Redesigning a minibinder against an Asticcacaulis toxin

The target was a toxin from Asticcacaulis, possibly just one domain of it.

Target sequence: MATYSLTADADRDLTAIYFYTFDSFGENQADLYTNRMISAFELLAQMPFSGRKVAHIHSDTRSFPHESHVIYYEVVDSDVVIIRILHHAQDPLRQFK

Starting binder: SIEELKKELIELKKELEEEIEELEEELEEGELDEEEEEEIEEKVSKLKLIKRMIPKVIKNDKEKNAKRTMERLIKFARYVLN

Folding the sequences together gives this model.
């Protein structure tokens, strides 16, 4: 079964998204949005090449838009590694440093 | 225990307030380049988010996942403070 994992940076991105959503819209919406994000990770694990290549950031990095965010990930030996989860208004070149 | 987590969050709130004040003073001194200012502003934004979340999470201490949410907020706070 294909798997996914989160880097430490991606886990922290997800945590920030959770609390931002909680602060803005309440705990129920934070849970719902986070669960939908996790479902997107599971989809990427099943279909790893669904995202668009973003070679200008890194040669093996792909992006997958999800609601207000963009999931940045790599495929390593058929497994998906979630690198960053950034708001679509953020500049990925600044955040990947 | 939930009560220990609440105590930790209250102590962290004081640390967050002190760090925010220090960082905002650095921004006002005007001796930073653009990259340094943006890094500090991002850190302040995260610290302020955590500070706002502490009373909300404590208020919600009876929710199904309250303990896990408190633990996650504490972990996030310590990472950002560090």
């Amino acid at each position: 079964m294909a798997t996914y994992s989160l880097t430490a940076d991606a886990d922290r991105d997800l945590t920030a998204i959770y609390f931002y959503t909680f602060d803005s819209f309440g705990e129920n919406q934070a849970d719902l949005y986070t669960n939908r994000m996790i479902s997107a990770f599971e989809l990427l694990a099943q279909m790893p090449f669904s995202g668009r290549k973003v070679a200008h950031i890194h040669s093996d990095t792909r992006s997958f838009p999800h609601e207000s965010h963009v999931i940045y990930y790599e495929v390593v030996d058929s497994d998906v590694v979630i690198i960053r989860i950034l708001h679509h208004a953020q500049d990925p070149l600044r955040q990947f440093k | 225990s939930i009560e220990e987590l609440k105590k930790e969050l209250i102590e962290l709130k004081k640390e967050l307030e002190e760090e925010i004040e220090e960082l905002e003073e650095e921004l006002e001194e005007g001796e930073l380049d653009e990259e340094e200012e943006e890094e500090i502003e991002e850190k302040v934004s995260k610290l302020k988010l955590i500070k706002r979340m502490i009373p909300k999470v404590i208020k919600n201490d009876k929710e199904k996942n309250a303990k896990r949410t408190m633990e996650r907020l504490i972990k996030f706070a310590r990472y950002v403070l560090n």

Nothing was measured in a lab, so every structure and outcome here is a computed prediction.

The first variant changed the binder's Leu49 to Val, Arg52 to Leu and Val57 to Gln. In a word, the prediction was worse, and by a lot. All three sat on the second helix, where Leu49 had rested against the target's Phe19, Tyr20 and Asp23, Arg52 had formed a salt bridge with Asp23, and Val57 had grazed Phe19 and Phe22. No reliable pose emerged, perhaps because hydrophobic contact and a charge pair were given up together.

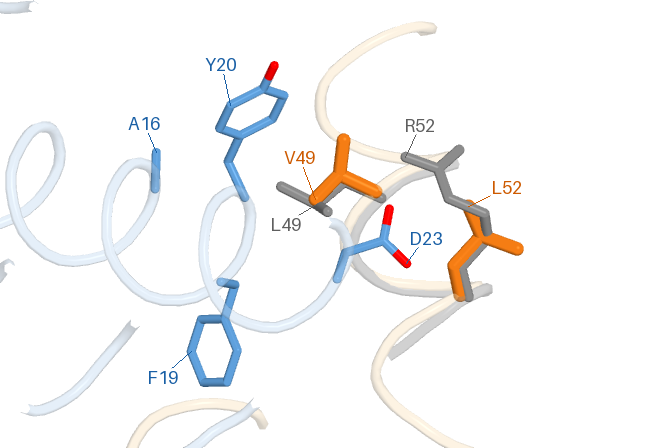
Leu49 to Val and Arg52 to Leu, overlaid on the parent's pose near target Phe19, Tyr20 and Asp23, with old side chains gray, new ones orange and target residues blue. Dashes in these pictures mark polar contacts in a single prediction; the text counts only contacts that most of the models share.

Next came Leu49 to Tyr, Asn60 to Ser and Glu63 to Asp. Honestly, this looked like a big step backward in the prediction, with no dependable placement on the target. Tyrosine may have been too bulky for the leucine's spot, and serine too short to keep Asn60's hydrogen bond to the target's Glu27. Asp63 retained a negative charge that had sat close to that same glutamate.

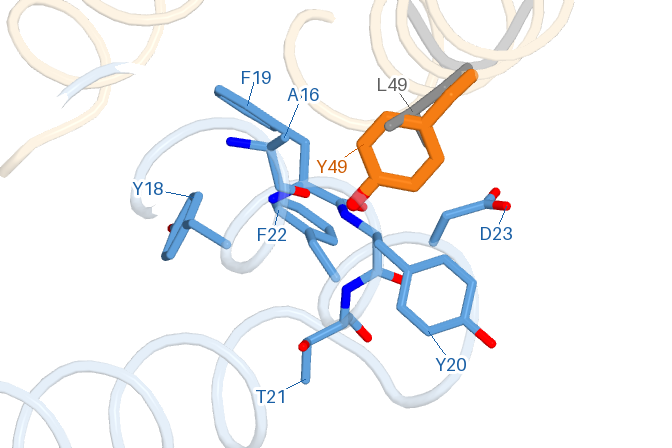
Leu49 to Tyr, overlaid on the parent's pose near target Phe19, Tyr20 and Asp23.

The variant with Leu49 to Arg, Met53 to Tyr and Asn60 to Gln was predicted to lower affinity sharply. Met53 had lain against the target's Phe19, Phe22 and Asp23. A charge and a rigid ring plausibly disrupted this largely aromatic patch, though the pose was too uncertain to tell.

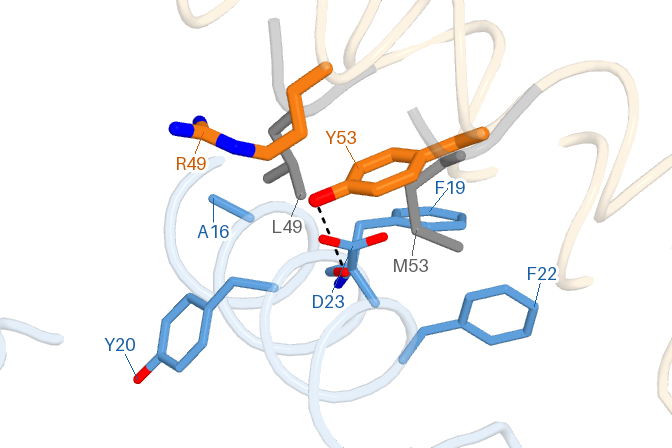
Met53 to Tyr and Leu49 to Arg, with target Phe19, Tyr20, Phe22 and Asp23.

For Leu49 to Phe, Arg72 to Tyr and Leu73 to Glu, the computed verdict was much worse. On the third helix, Arg72 had hydrogen-bonded to the target's Thr15, and both it and Leu73 had leaned on Phe19. No convincing complex formed. All three replacements altered that ring's surroundings, and a carboxylate was probably a poor neighbor for it.

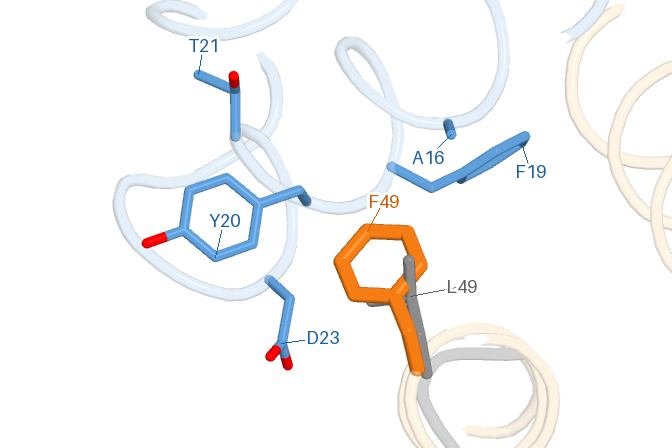
Leu49 to Phe, overlaid on the parent's pose near target Phe19, Tyr20 and Asp23.

Glu38 to Phe, on the second helix, looked like an improvement in the model. The glutamate had formed a salt bridge with the target's Arg94. The phenylalanine packed against that arginine instead, as aromatic rings often do, while the binder's Glu35 picked up the salt bridge. The gain likely came from having both interactions, and this variant became the parent sequence.

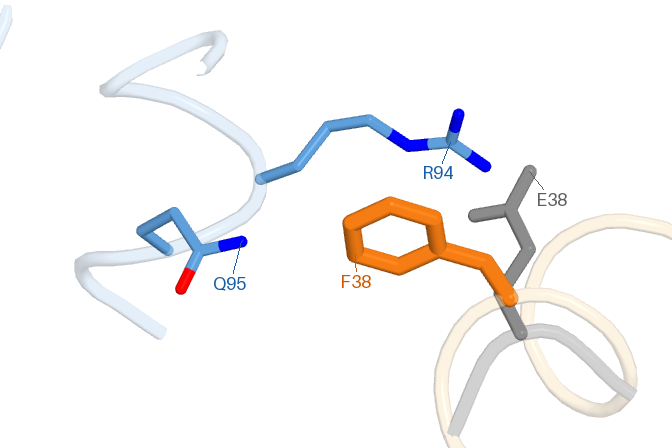
Glu38 to Phe, with target Arg94 and Gln95.

Ser45 to Asp was predicted to leave affinity about the same. This second-helix serine had made no consistent contact, and the aspartate only brushed the target's Tyr20, so little was at stake. The parent sequence stayed as it was.

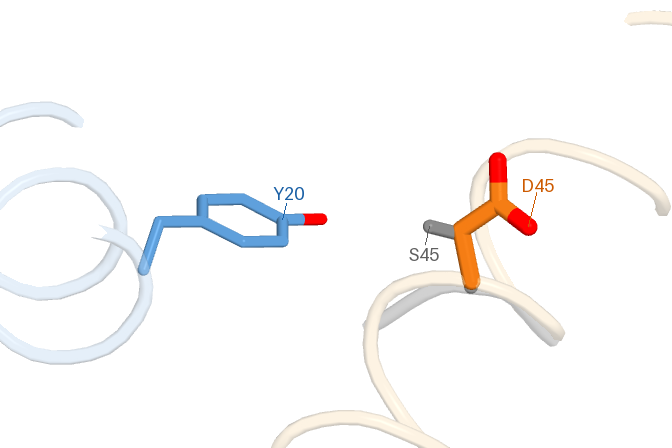
Ser45 to Asp, with target Tyr20.

Summed up, the prediction for Asn60 to Trp, Arg72 to Val and Phe76 to Tyr was far worse. The binder had no trustworthy pose. Valine could supply neither Arg72's hydrogen bond nor its long reach across the target's Thr15, Tyr18 and Phe19. The other replacements risked Asn60's bond to Glu27 and the fit of Phe76, on the third helix, against Thr15 and Ala16.

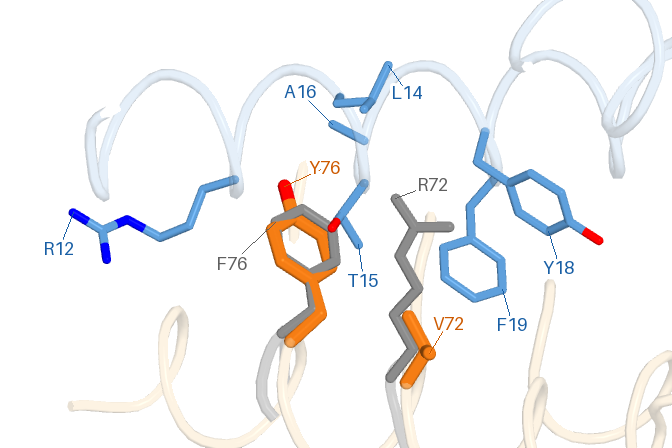
Arg72 to Val and Phe76 to Tyr, with target Thr15, Ala16, Tyr18 and Phe19.

Glu42 to Val, Val57 to Glu and Phe76 to Val looked like a major predicted setback, again without a clear pose. Glu42 had only skimmed the target's Gln90 and Gln95 in this parent. Likelier causes were the charge introduced near the target's Phe19 and Phe22 and the loss of the ring covering Thr15 and Ala16.

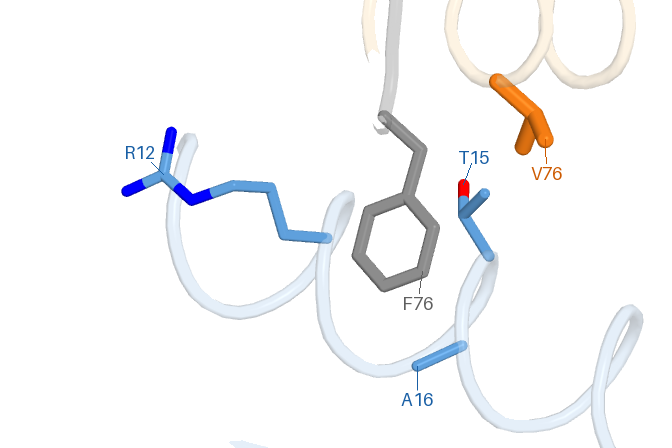
Phe76 to Val, with target Arg12, Thr15 and Ala16.

The variant combining Glu63 to Ser, Asn65 to Lys and Arg72 to Lys came out as affinity-enhancing in the prediction. In the loop between the second and third helices, Ser63 swapped a likely repulsion from the target's Glu27 for a hydrogen bond. Lys65 packed against the target's Asp31 and formed a salt bridge, where asparagine had made no lasting contact. Lys72 still lay along Thr15 and Phe19, although the hydrogen bond and the Tyr18 contact were gone. Better charge matching seemed a reasonable explanation, but no replacement was tested alone. All three entered the parent sequence.

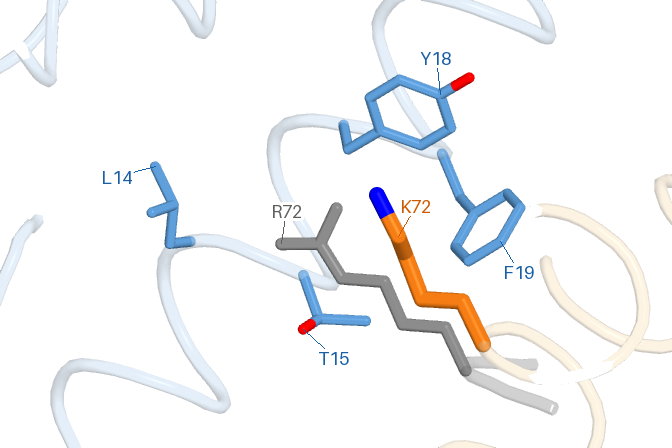
Arg72 to Lys, with target Thr15, Tyr18 and Phe19.

My word for Thr69 to Ile would be neutral, going by the prediction. On the third helix, threonine had touched the target's Phe19, and isoleucine reached Phe22 and Glu27 as well. The wider contact brought no clear benefit, and the parent sequence kept its threonine.

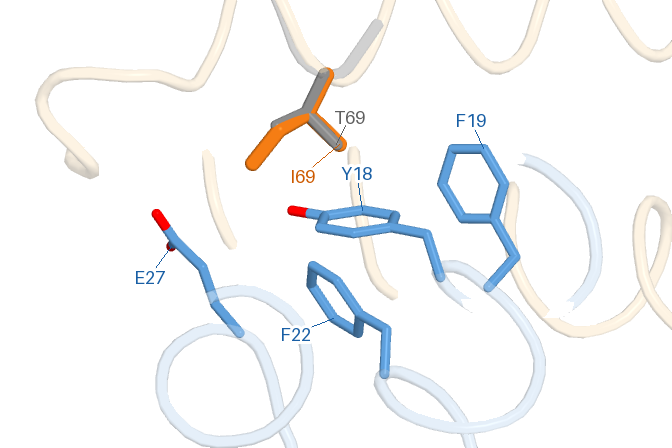
Thr69 to Ile, with target Phe19, Phe22 and Glu27.

Glu34 to Trp, Ser45 to Trp and Leu73 to Phe looked like a long step backward in the model. Position 34 hardly touched the target's Arg94 either way, and Phe73 still met Phe19. Trp45 leaned on the target's Tyr20, replacing a hydrogen bond that Ser45 made in this parent. The binder's Asn60 gained contact with Phe22, but Leu49 came off Phe19, Glu35 lost its bridge to Arg94, and Lys65 stopped packing against Asp31. The added bulk may have unsettled the fit.

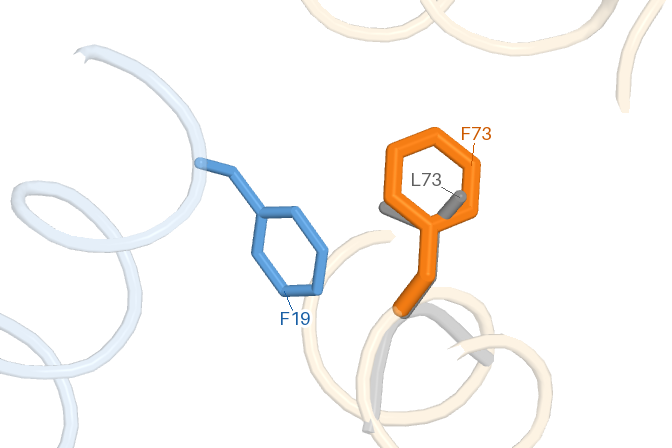
Leu73 to Phe, with target Phe19.

Phe76 to Met was predicted to reduce affinity. Methionine still touched the target's Thr15 and Ala16, but the binder's Ser45 lost its bond to Tyr20 and Lys72 slipped off Thr15. This single replacement suggested that the flat phenyl ring supported the interface better than a flexible chain.

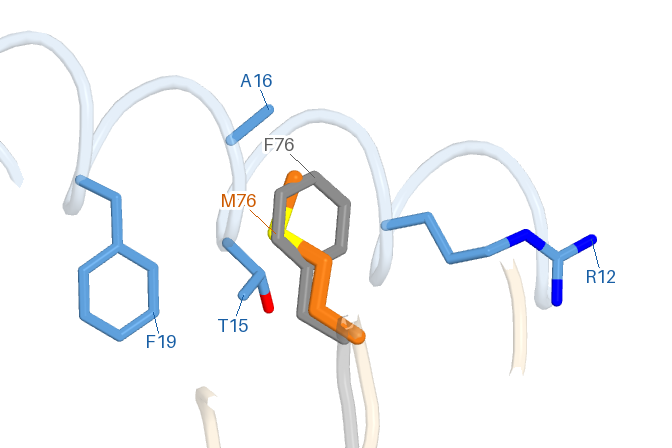
Phe76 to Met, with target Thr15, Ala16 and Phe19.

For Glu35 to Lys, Leu49 to Asp and Lys56 to Phe, the short version of the prediction was far worse. Glu35 had paired with the target's Arg94 and Lys97, while Lys56 had bound both the side chain and backbone of Asp23. No credible pose remained, possibly because salt bridges were removed while like charges were introduced at both sites.

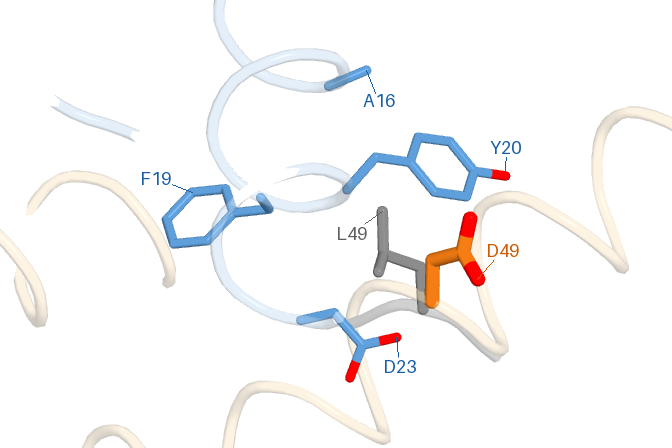
Leu49 to Asp, overlaid on the parent's pose near target Phe19, Tyr20 and Asp23.

Honestly, Glu35 to Gln, Leu49 to Ala and Tyr79 to Phe looked like a steep predicted decline. Neither the uncharged Gln35 nor the small Ala49 kept steady contact with the target. On the third helix, Phe79 stayed against the target's Arg12 but lacked tyrosine's hydrogen bond. The binder also lost its Ser45 bond to Tyr20 and Lys72 contact with Thr15, and a new contact from Asn60 to Phe22 apparently could not compensate.

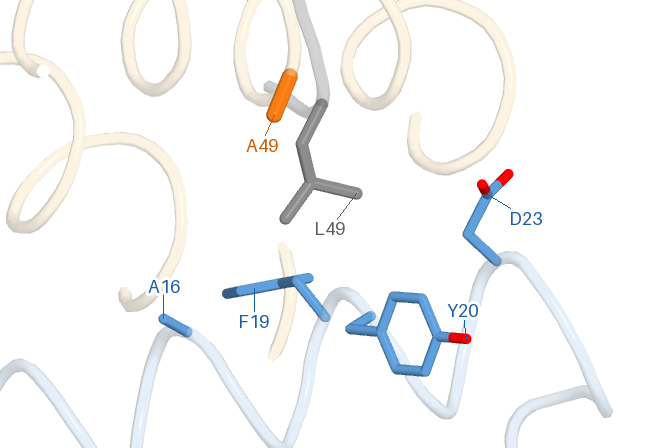
Leu49 to Ala, with target Phe19, Tyr20 and Asp23.

The variant with Ser45 to Asp, Met53 to Val and Thr69 to Ile was predicted to raise affinity. Val53 kept the target's Phe19 and Asp23 but let go of Phe22, which was now met by the binder's Ile69, Val57 and Asn60. Arg52 added packing against Asp23, while position 45 lost its bond to Tyr20 and Lys65 its packing against Asp31. The smaller valine may have let its neighbors settle closer. Asp45 and Ile69 had each been neutral alone, but Val53 was never isolated, so the credit belonged to the combination, which became the parent sequence.

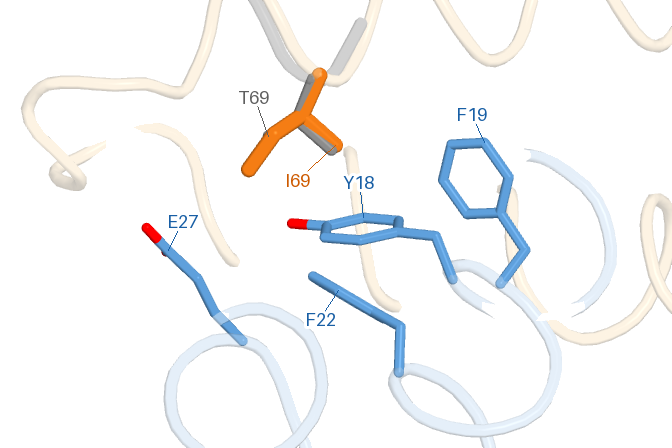
Thr69 to Ile, with target Phe19, Phe22 and Glu27.

Leu49 to Arg, Lys56 to Pro and Asn60 to His earned a computed verdict of much worse. Arg49 retained only the target's Tyr20, Pro56 touched Phe22 instead of binding Asp23, and His60 scarcely reached Glu27. The binder shifted, separating its Phe38 from Arg94 and breaking a hydrogen bond from its Glu42 to Gln95. Proline may also have strained the helix.

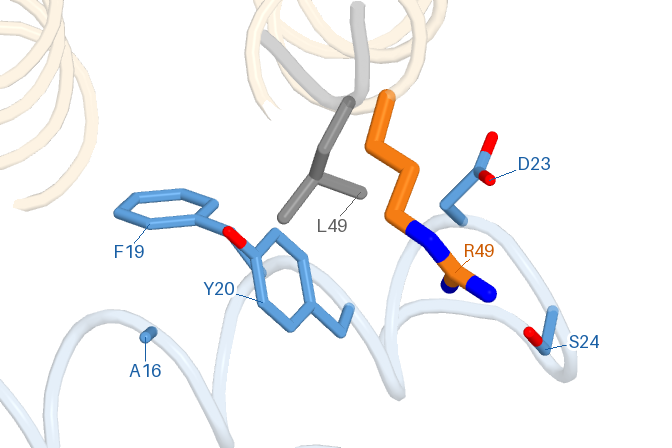
Leu49 to Arg, with target Phe19, Tyr20 and Asp23.

Tyr79 to Trp looked like a wash in the prediction. Tryptophan still packed against the target's Arg12, without the hydrogen bond. The binder's Phe38 gained contact with Lys97 and Arg52 lost its packing against Asp23, changes that may have balanced out. Tyr79 stayed.

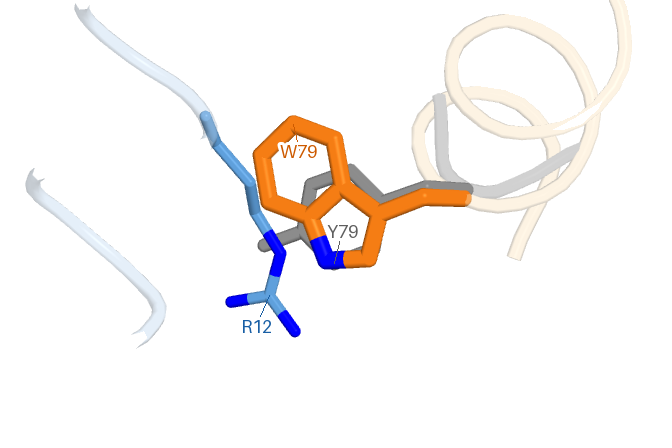
Tyr79 to Trp, with target Arg12.

The best design overall carried Phe38, Asp45, Val53, Ser63, Lys65, Ile69 and Lys72. It was predicted to be far better than the starting binder, with a confidently modelled interface.

Final binder: SIEELKKELIELKKELEEEIEELEEELEEGELDEEEEFEIEEKVDKLKLIKRVIPKVIKNDKSKKAKRIMEKLIKFARYVLN

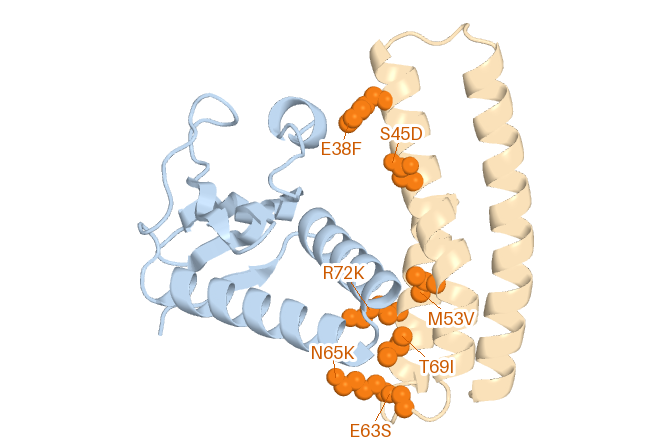
The final complex, with the target pale blue, the binder pale orange and side chains that differ from the start as orange spheres.

Against this target, the predictions favored aliphatic side chains around its Phe19, Tyr20 and Phe22, supplied by the binder's Leu49, Val53, Val57, Ile69 and Leu73. Every variant that replaced Leu49 fared far worse, although each carried other replacements too. Aromatic rings suited the flanks: Phe38 against the target's Arg94, Phe76 over Thr15 and Ala16, and tyrosine or tryptophan at 79 against Arg12.

They also favored complementary polar partners: Arg52 and Lys56 for the target's Asp23, Asn60 and Ser63 for Glu27, Lys65 for Asp31, Glu35 for Arg94 and Glu42 for Gln95, with a long basic side chain at 72 lying across Thr15 and Phe19. The things they suggested avoiding were new charges or large rings in the hydrophobic center, like charges facing each other, proline in the second helix, and giving up the ring at 76.